Designing a minibinder against a DUF1643 domain-containing protein from Burkholderiales

Target sequence: MNVMHAQSTMVRSANVSPCGQYLWSFSRTWDGRPRLLVVMFNPPTADHATDDPTILQLCAIASHNGFGGIVVVHGIPLCSRYLGDAIEMTRHAITGRKKDARMLQQNLEVIAAEVRRSGAVLIAWGALARKCPEWFEQVLDTIRSSLPDCATLYCVEKTATGYPMHPMAKGIKSVPKTAALQVW

Starting binder: MSKKERLRAALEALTEEQKEGLYYFGGNQGIEDWFDGLEKSDDLDAAIAEFREWAEEAAAERGNFSPEERRFFSEGFRQRAEEWLEDLR

The two are predicted to dock like this:
Amino acid sequence: MNVMHAQSTMVRSANVSPCGQYLWSFSRTWDGRPRLLVVMFNPPTADHATDDPTILQLCAIASHNGFGGIVVVHGIPLCSRYLGDAIEMTRHAITGRKKDARMLQQNLEVIAAEVRRSGAVLIAWGALARKCPEWFEQVLDTIRSSLPDCATLYCVEKTATGYPMHPMAKGIKSVPKTAALQVW
Amino acid sequence: MSKKERLRAALEALTEEQKEGLYYFGGNQGIEDWFDGLEKSDDLDAAIAEFREWAEEAAAERGNFSPEERRFFSEGFRQRAEEWLEDLR
Repeated sequence: MNVMHAQSTMVRSANVSPCGQYLWSFSRTWDGRPRLLVVMFNPPTADHATDDPTILQLCAIASHNGFGGIVVVHGIPLCSRYLGDAIEMTRHAITGRKKDARMLQQNLEVIAAEVRRSGAVLIAWGALARKCPEWFEQVLDTIRSSLPDCATLYCVEKTATGYPMHPMAKGIKSVPKTAALQVW
Repeated sequence: MSKKERLRAALEALTEEQKEGLYYFGGNQGIEDWFDGLEKSDDLDAAIAEFREWAEEAAAERGNFSPEERRFFSEGFRQRAEEWLEDLR
């Protein structure tokens, strides 16, 4: 599917906190086939209505694998221009900062709810999860415990250190728009 | 030169346009997978050459960014690369 064509026919949505600091989920739908749930590391940094290269790549991969849309959730829901803020949120939650812990727990509930109504889940948060390893293990545990019996957990590939590869990965193991989903 | 020194030199040789493009296309997450691949490569010369080739493509294919976007993308890349190099074992 041509990326420009998909953009022109695509229905977009986003579920943002009232204060605007947290993106709980967003979606892109281009036809009536089922949607692929995608779990990433943290939200895109800019306008959630704009399709950046990562979102376009996810749409291409999903379409190639027989899906008519994507729903995207994130291990860390904090919208920030700085990666350090997202990472520190998980650390602050561990040290007892109540707001960070509450928002991360609410985010796990969003992930669980989306997983429960999905037939297919793609994890693709990349090797960056090594900065928050206990947190992403908890995210993975939430996904596994919420996964319906008829649903499958996928990745596109594993990174050199065993993380679910990000869709924009390049180099020795690049991810093409025609990547086949593999069982995790 | 040590592996860490060779990787630092490769990252420091990038132009601002290359940093902008790499961050725009990879974001925090995709860049981390590239760094993971570089760190674990059994042929470092080949891995660096492939990374440089991608950096050139990323620079050439980046969009028309505002000055603020350009600064954000290049600073995002620089900050992430410094953190990765500090953590390199």

All structures here are computed, and every stated effect on binding comes from a calculated interface score rather than from an experiment.

1. The first round makes the swap W34->R in binder helix 3, where the tryptophan rests against the target's K170. The design ranks better and becomes the parent sequence, on which further swaps are made. R34 keeps that contact and adds hydrogen bonds to the backbone of target A169 and K170. A long, flexible hydrogen-bond donor probably suits the exposed carbonyls of this loop better than a rigid ring.

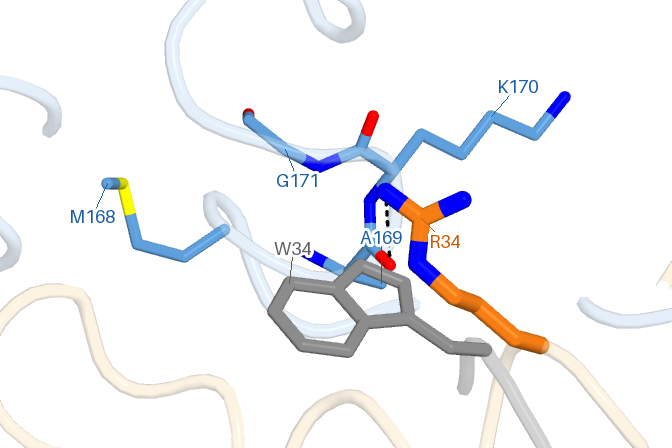
W34->R beside target M168, A169, K170 and G171, with the old side chain gray, the new one orange and the target's residues blue. Here and below, any dashes link polar atoms that lie close in one sampled model; the text goes by what most predictions agree on, which may be fewer bonds.

2. Three swaps come together: Q29->E and G37->Y in helix 3, and W54->L in helix 4. On the target, Q29 touches L83 and H166, G37 only grazes A160 and T161, and W54 lies against A169 and G171. Computed binding goes up, and all three are carried forward. E29 now contacts target F41 and H166, Y37 merely brushes A160, and L54 meets K170. The gain cannot be assigned to any one swap.

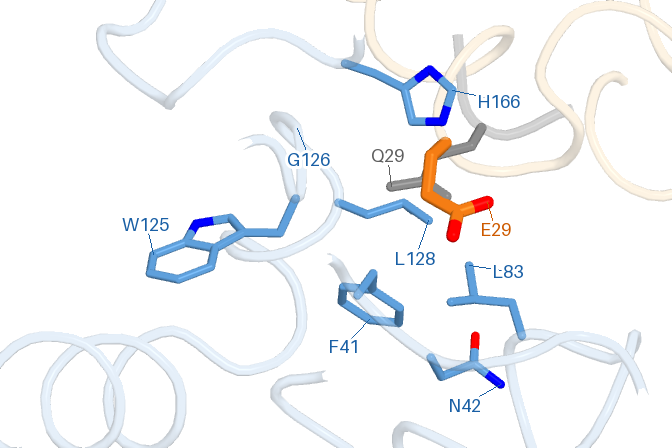
Q29->E among target residues including F41, L83, L128 and H166.

3. D36->E lengthens an acidic side chain in helix 3. The aspartate touches target A127, forms a salt bridge with R130, and hydrogen-bonds to T161 and the backbone of A160 and T161. The design ranks far higher and takes over as the parent sequence. E36 keeps those hydrogen bonds, adds one to target T159, and lies against R130 instead of pairing with its charge. The extra methylene seems to seat the carboxylate more fully among the loop's hydroxyl and amide donors.

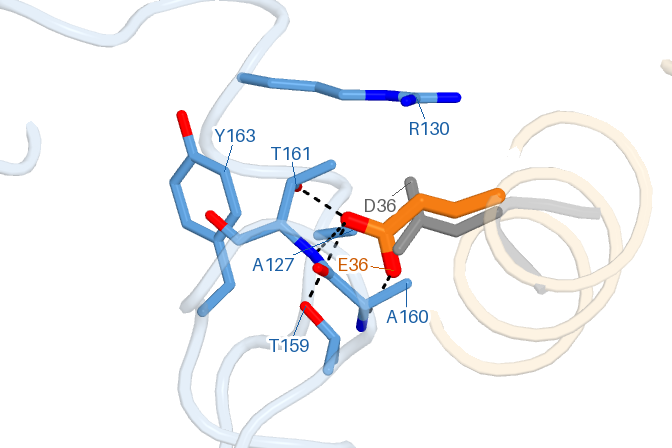
D36->E with target A127, R130, T159, A160 and T161.

4. This round combines E53->R and L54->W in helix 4 with R71->Q in helix 5. Only L54 has steady contacts, with target G171 and I172. The result is inferior by the score, and the parent sequence stays. W54 lies against target K170 and G171, R53 makes no lasting contact, and Q71 just grazes R81. Elsewhere, binder D33 loses its hydrogen bond to the backbone of target A127, but this round alone cannot say which swap is responsible.

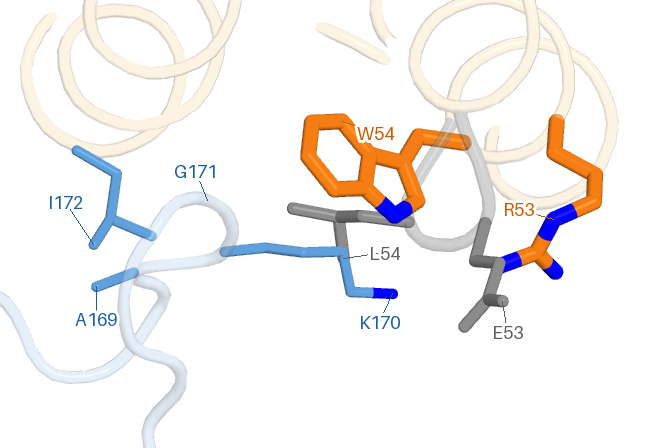
L54->W and E53->R, shown with target A169, K170, G171 and I172.

5. E36->S shortens the binder residue that hydrogen-bonds to the target's T159 to T161 segment and touches A127 and R130. Computed binding goes down sharply, so the glutamate stays. S36 hardly reaches target T159 and A160, and binder E39 also loses its salt bridge with target R130. Serine can form hydrogen bonds, but it is probably too short to make them here, and it lacks a charge to attract the loop's donors.

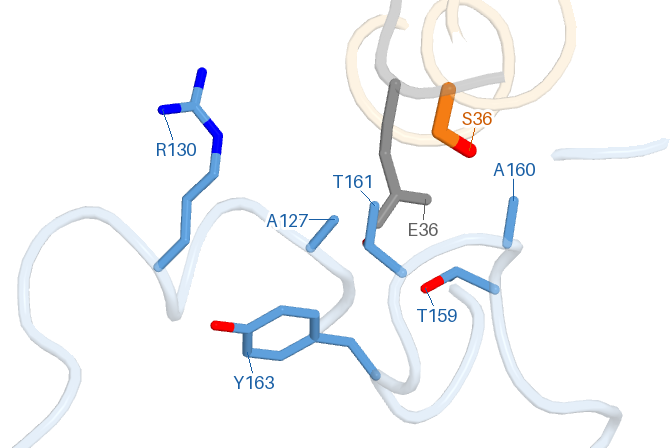
E36->S with target A127, R130, T159, A160 and T161.

6. K40->E reverses a charge in helix 3, at a residue lying against target A160 and T161. The ranking is about the same, and the swap is not adopted. E40 touches the same residues as the lysine. Both partners are uncharged, so the contact likely relies on the side chain's aliphatic stem more than on its tip.

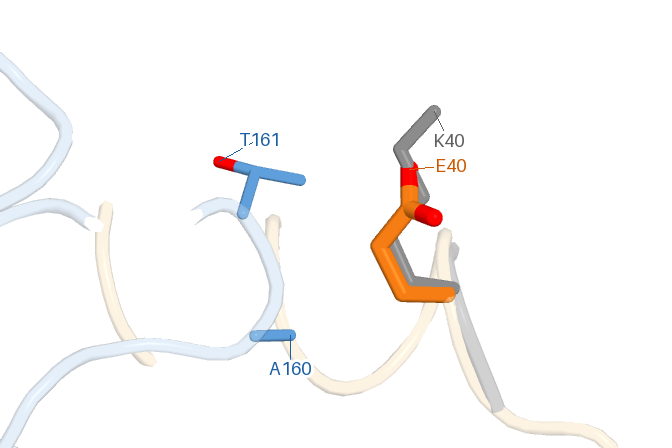
K40->E next to target A160 and T161.

7. In helix 3, E39->L replaces a glutamate that forms a salt bridge with target R130. This swap is expected to reduce affinity and is dropped. L39 finds no steady partner, and binder E36 no longer rests against R130. The acid at position 39 may both offset the arginine's charge and hold it beside E36, neither of which leucine can do.

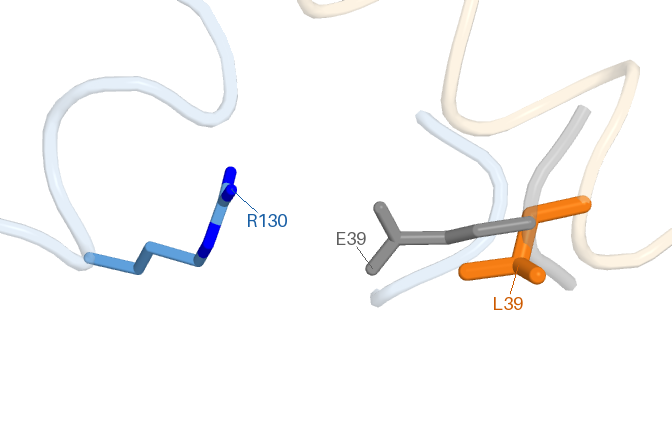
E39->L near target R130.

8. L54->W is now tried alone, replacing the leucine that touches target G171 and I172. Computed binding is essentially unchanged, and the parent sequence keeps L54. The tryptophan contacts target K170 and G171, while binder E61 loses its salt bridge with target K173. Either hydrophobic side chain appears able to cover this loop, which suggests that the loss in round 4 involves the other swaps or their combination.

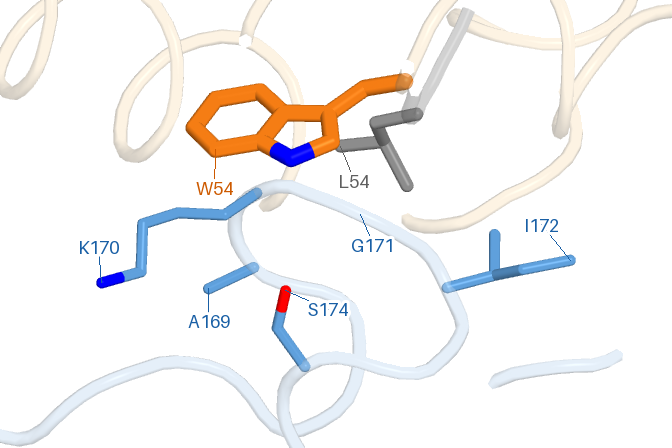
L54->W beside the target loop that includes K170, G171 and I172.

9. The swaps are Y24->A in helix 2, N28->P in helix 3 and E61->I in helix 4. On the target, Y24 rests on P53, N28 hydrogen-bonds to the backbone of R81, and E61 touches I172 and pairs with K173. The design ranks far worse and is discarded. The prediction cannot place this binder reliably, so there are no new contacts to read. Proline may distort helix 3, and the other swaps remove a ring and a charge, but their shares cannot be separated.

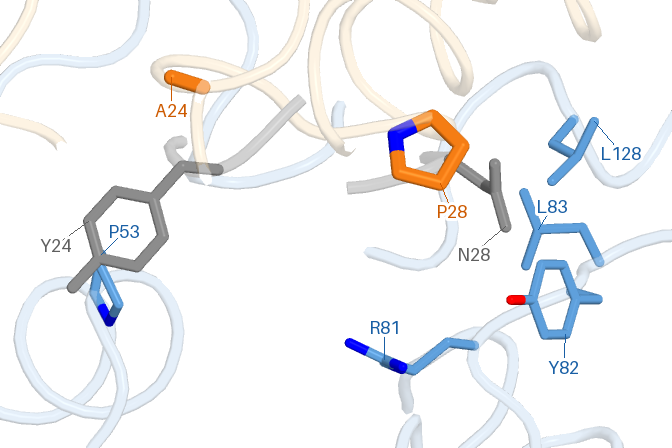
N28->P and Y24->A, with target P53, R81, Y82, L83 and L128.

10. R34->A trims the arginine that, in the current parent sequence, hydrogen-bonds to the backbone of target M168 and A169. The design is greatly inferior by the score, and R34 is retained. A34 has no steady contact, and binder E57 also loses its contacts with target I172 and the K173 backbone. A methyl group cannot donate to these carbonyls, and losing that tether plausibly loosens the neighbouring stretch of loop as well.

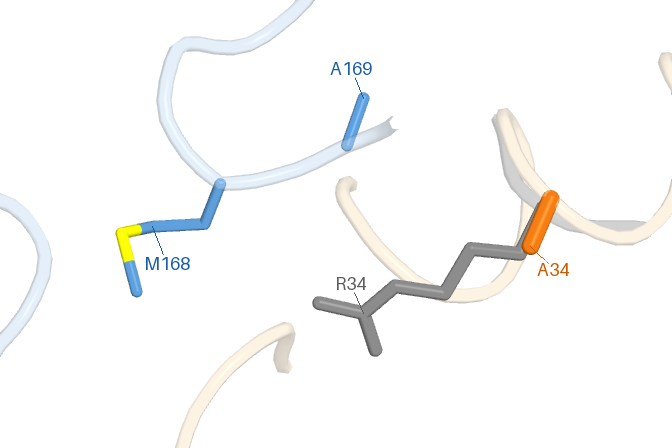
R34->A with target M168 and A169.

11. This round joins E29->H, L54->Q and, in helix 5, W84->R. On the target, E29 touches F41, L128 and H166, L54 touches G171 and I172, and W84 only brushes R130. Computed binding goes down steeply, and none of the swaps is kept. H29 retains the glutamate's partners, Q54 moves to target K170, and R84 puts a positive charge near target R130. Binder D33 also loses its hydrogen bond to the backbone of target H166. Repulsion and that lost bond may both contribute, though no swap is isolated.

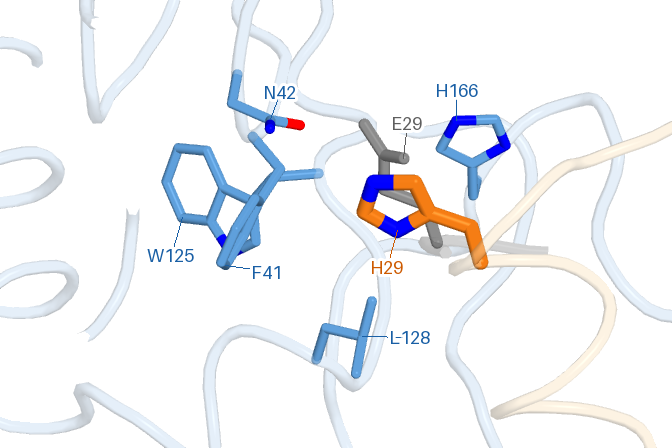
E29->H among target F41, N42, W125, L128 and H166.

12. R80->H alters a helix 5 residue that rests on target L83 and sits near the like charge of K131. The design ranks about level with the parent sequence, which stays as it is. H80 still touches L83, the like-charge pairing disappears, and binder D87 forms a salt bridge with target K131. These apparent improvements bring no clear gain, so the charges at this edge may matter little.

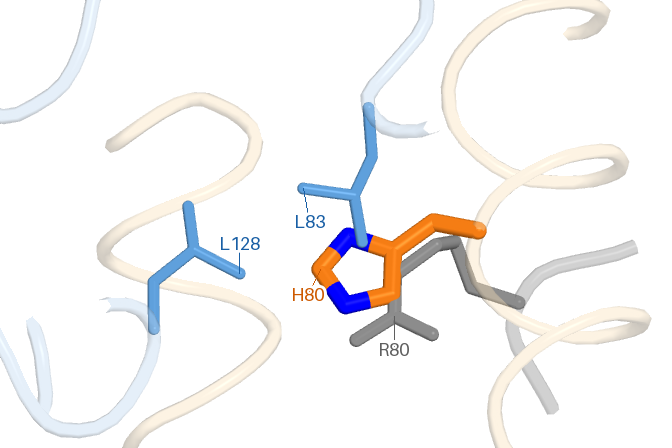
R80->H near target L83 and L128.

13. K40->E and L54->W return, together with G76->T in helix 5. K40 touches target A160 and T161, L54 touches G171 and I172, and G76 has no steady contact. The combination is expected to enhance affinity and becomes the new parent sequence. E40 keeps the lysine's partners, W54 lies against target K170 and G171, and T76 stays clear of the target. Binder R34 and Y37 now also rest on K170, with R34 hydrogen-bonding to its backbone instead of that of A169. The first two swaps are each neutral alone, so the gain may come from their pairing or from threonine steadying helix 5; the contacts do not settle it.

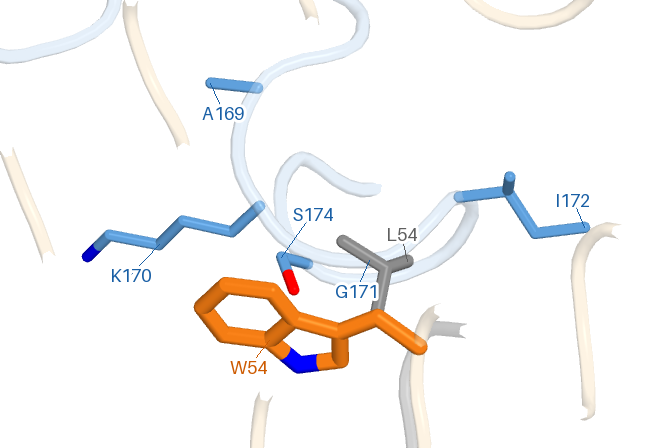
L54->W with target A169, K170, G171, I172 and S174.

14. F25->Y adds a hydroxyl to a binder loop residue that sits against target P53, M168 and I172. Computed binding barely moves, and F25 stays. Y25 touches the same nonpolar residues and makes no hydrogen bond to the target. The ring probably does the work, with the hydroxyl simply tolerated.

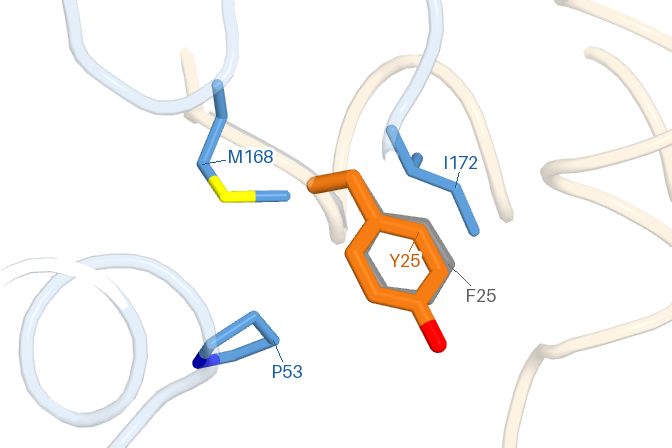
F25->Y against target P53, M168 and I172.

15. R34->K exchanges one basic residue for another; the arginine now hydrogen-bonds to the backbone of target M168 and K170 and lies along K170. The score barely distinguishes the two designs, so R34 remains. K34 makes the same hydrogen bonds and also touches target A169. Set beside tryptophan and alanine, this suggests that the site wants a long, positively charged donor, whether or not it carries a guanidinium group.

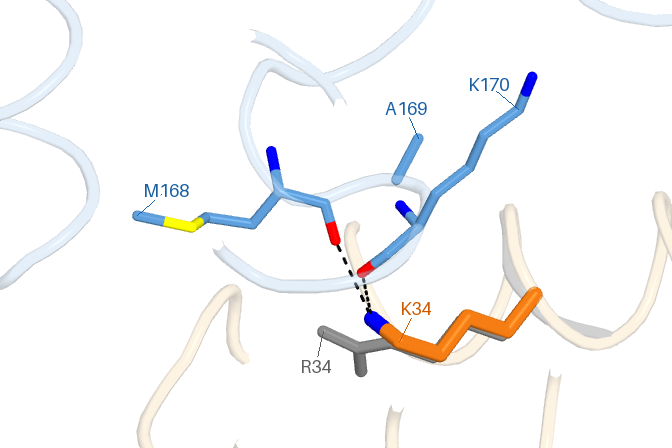
R34->K with target M168, A169 and K170.

16. Here E36->Q and E39->Y in helix 3 accompany F72->L in helix 5. E36 hydrogen-bonds to the target's T159 to T161 segment, E39 pairs with R130, and F72 rests on R81 and Y82. The design ranks much lower and is set aside. Q36 scarcely reaches target T161, Y39 has no steady partner, and L72 keeps only Y82. Glutamine matches glutamate in length yet loses the hydrogen bonds, which hints that charge matters at position 36, although the other swaps may share the responsibility.

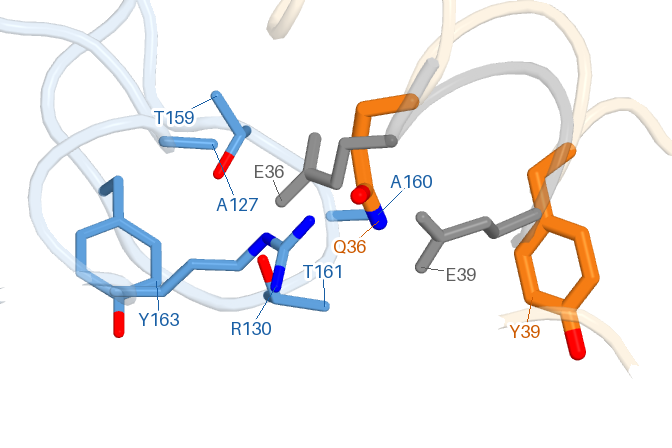
E36->Q and E39->Y, with target A127, R130, T159, A160 and T161.

17. Y37->E puts an acid in place of the helix 3 tyrosine that rests on target K170. The design ranks worse, and the tyrosine is kept. E37 makes no steady contact despite its opposite charge to the lysine, and binder R34 loses its hold on K170 too. The ring seems to offer a surface for the lysine's aliphatic stem that glutamate does not.

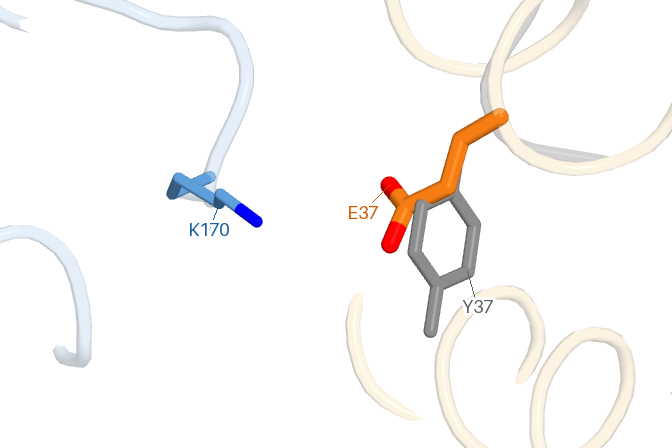
Y37->E beside target K170.

18. Y37->R replaces the same tyrosine, still against target K170, with a basic residue. Predicted affinity is reduced, leaving the parent sequence unchanged. R37 has no lasting contact, and binder E57 loses its salt bridge with target K173. Because both charges fare worse than tyrosine, losing the ring is a likelier explanation than repulsion alone.

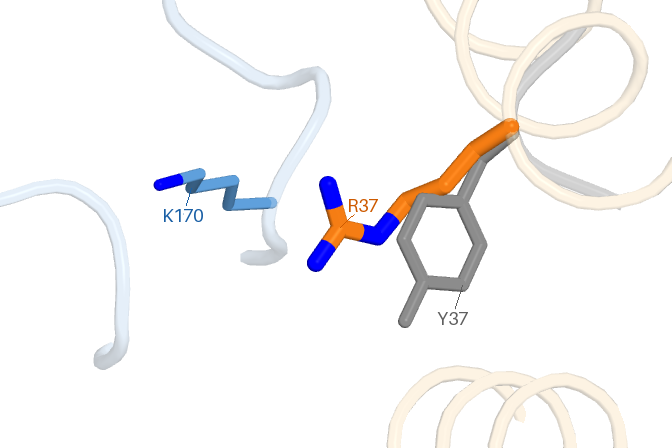
Y37->R beside target K170.

The best design overall is the one from round 13. It ranks far better than the starting binder, and its interface is predicted with confidence. It carries Q29->E, W34->R, D36->E, G37->Y, K40->E and G76->T, with position 54 back to its original tryptophan.

Final binder: MSKKERLRAALEALTEEQKEGLYYFGGNEGIEDRFEYLEESDDLDAAIAEFREWAEEAAAERGNFSPEERRFFSETFRQRAEEWLEDLR

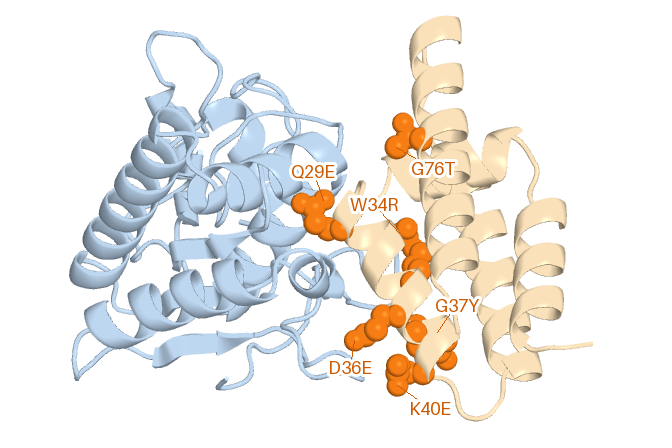
The whole final complex, with the target pale blue, the binder pale orange and the side chains that differ from the start as orange spheres.

The predictions favor a binder whose helix 3 grips the target's loops through hydrogen bonds, many of them to backbone atoms. The clearest preferences are glutamate at binder position 36, reaching target T159 to T161, and arginine or lysine at 34, reaching the carbonyls of M168 to K170. They also favor an acid at 39 to pair with target R130 and tyrosine at 37 to rest against K170. Binder D33 hydrogen-bonds to the backbone of target A127 and H166 in both the starting and final designs, though it is never swapped.

Around this core the predictions are more permissive. They accept phenylalanine or tyrosine at binder position 25 against target P53, M168 and I172, leucine or tryptophan at 54, lysine or glutamate at 40, and arginine or histidine at 80.

They disfavor short side chains at 34 and 36, a hydrophobic residue at 39, and a charged residue in place of the ring at 37. Proline at 28, glutamine at 36 and arginine at 84 appear only within combinations that rank far lower, so they call for caution without being individually ruled out.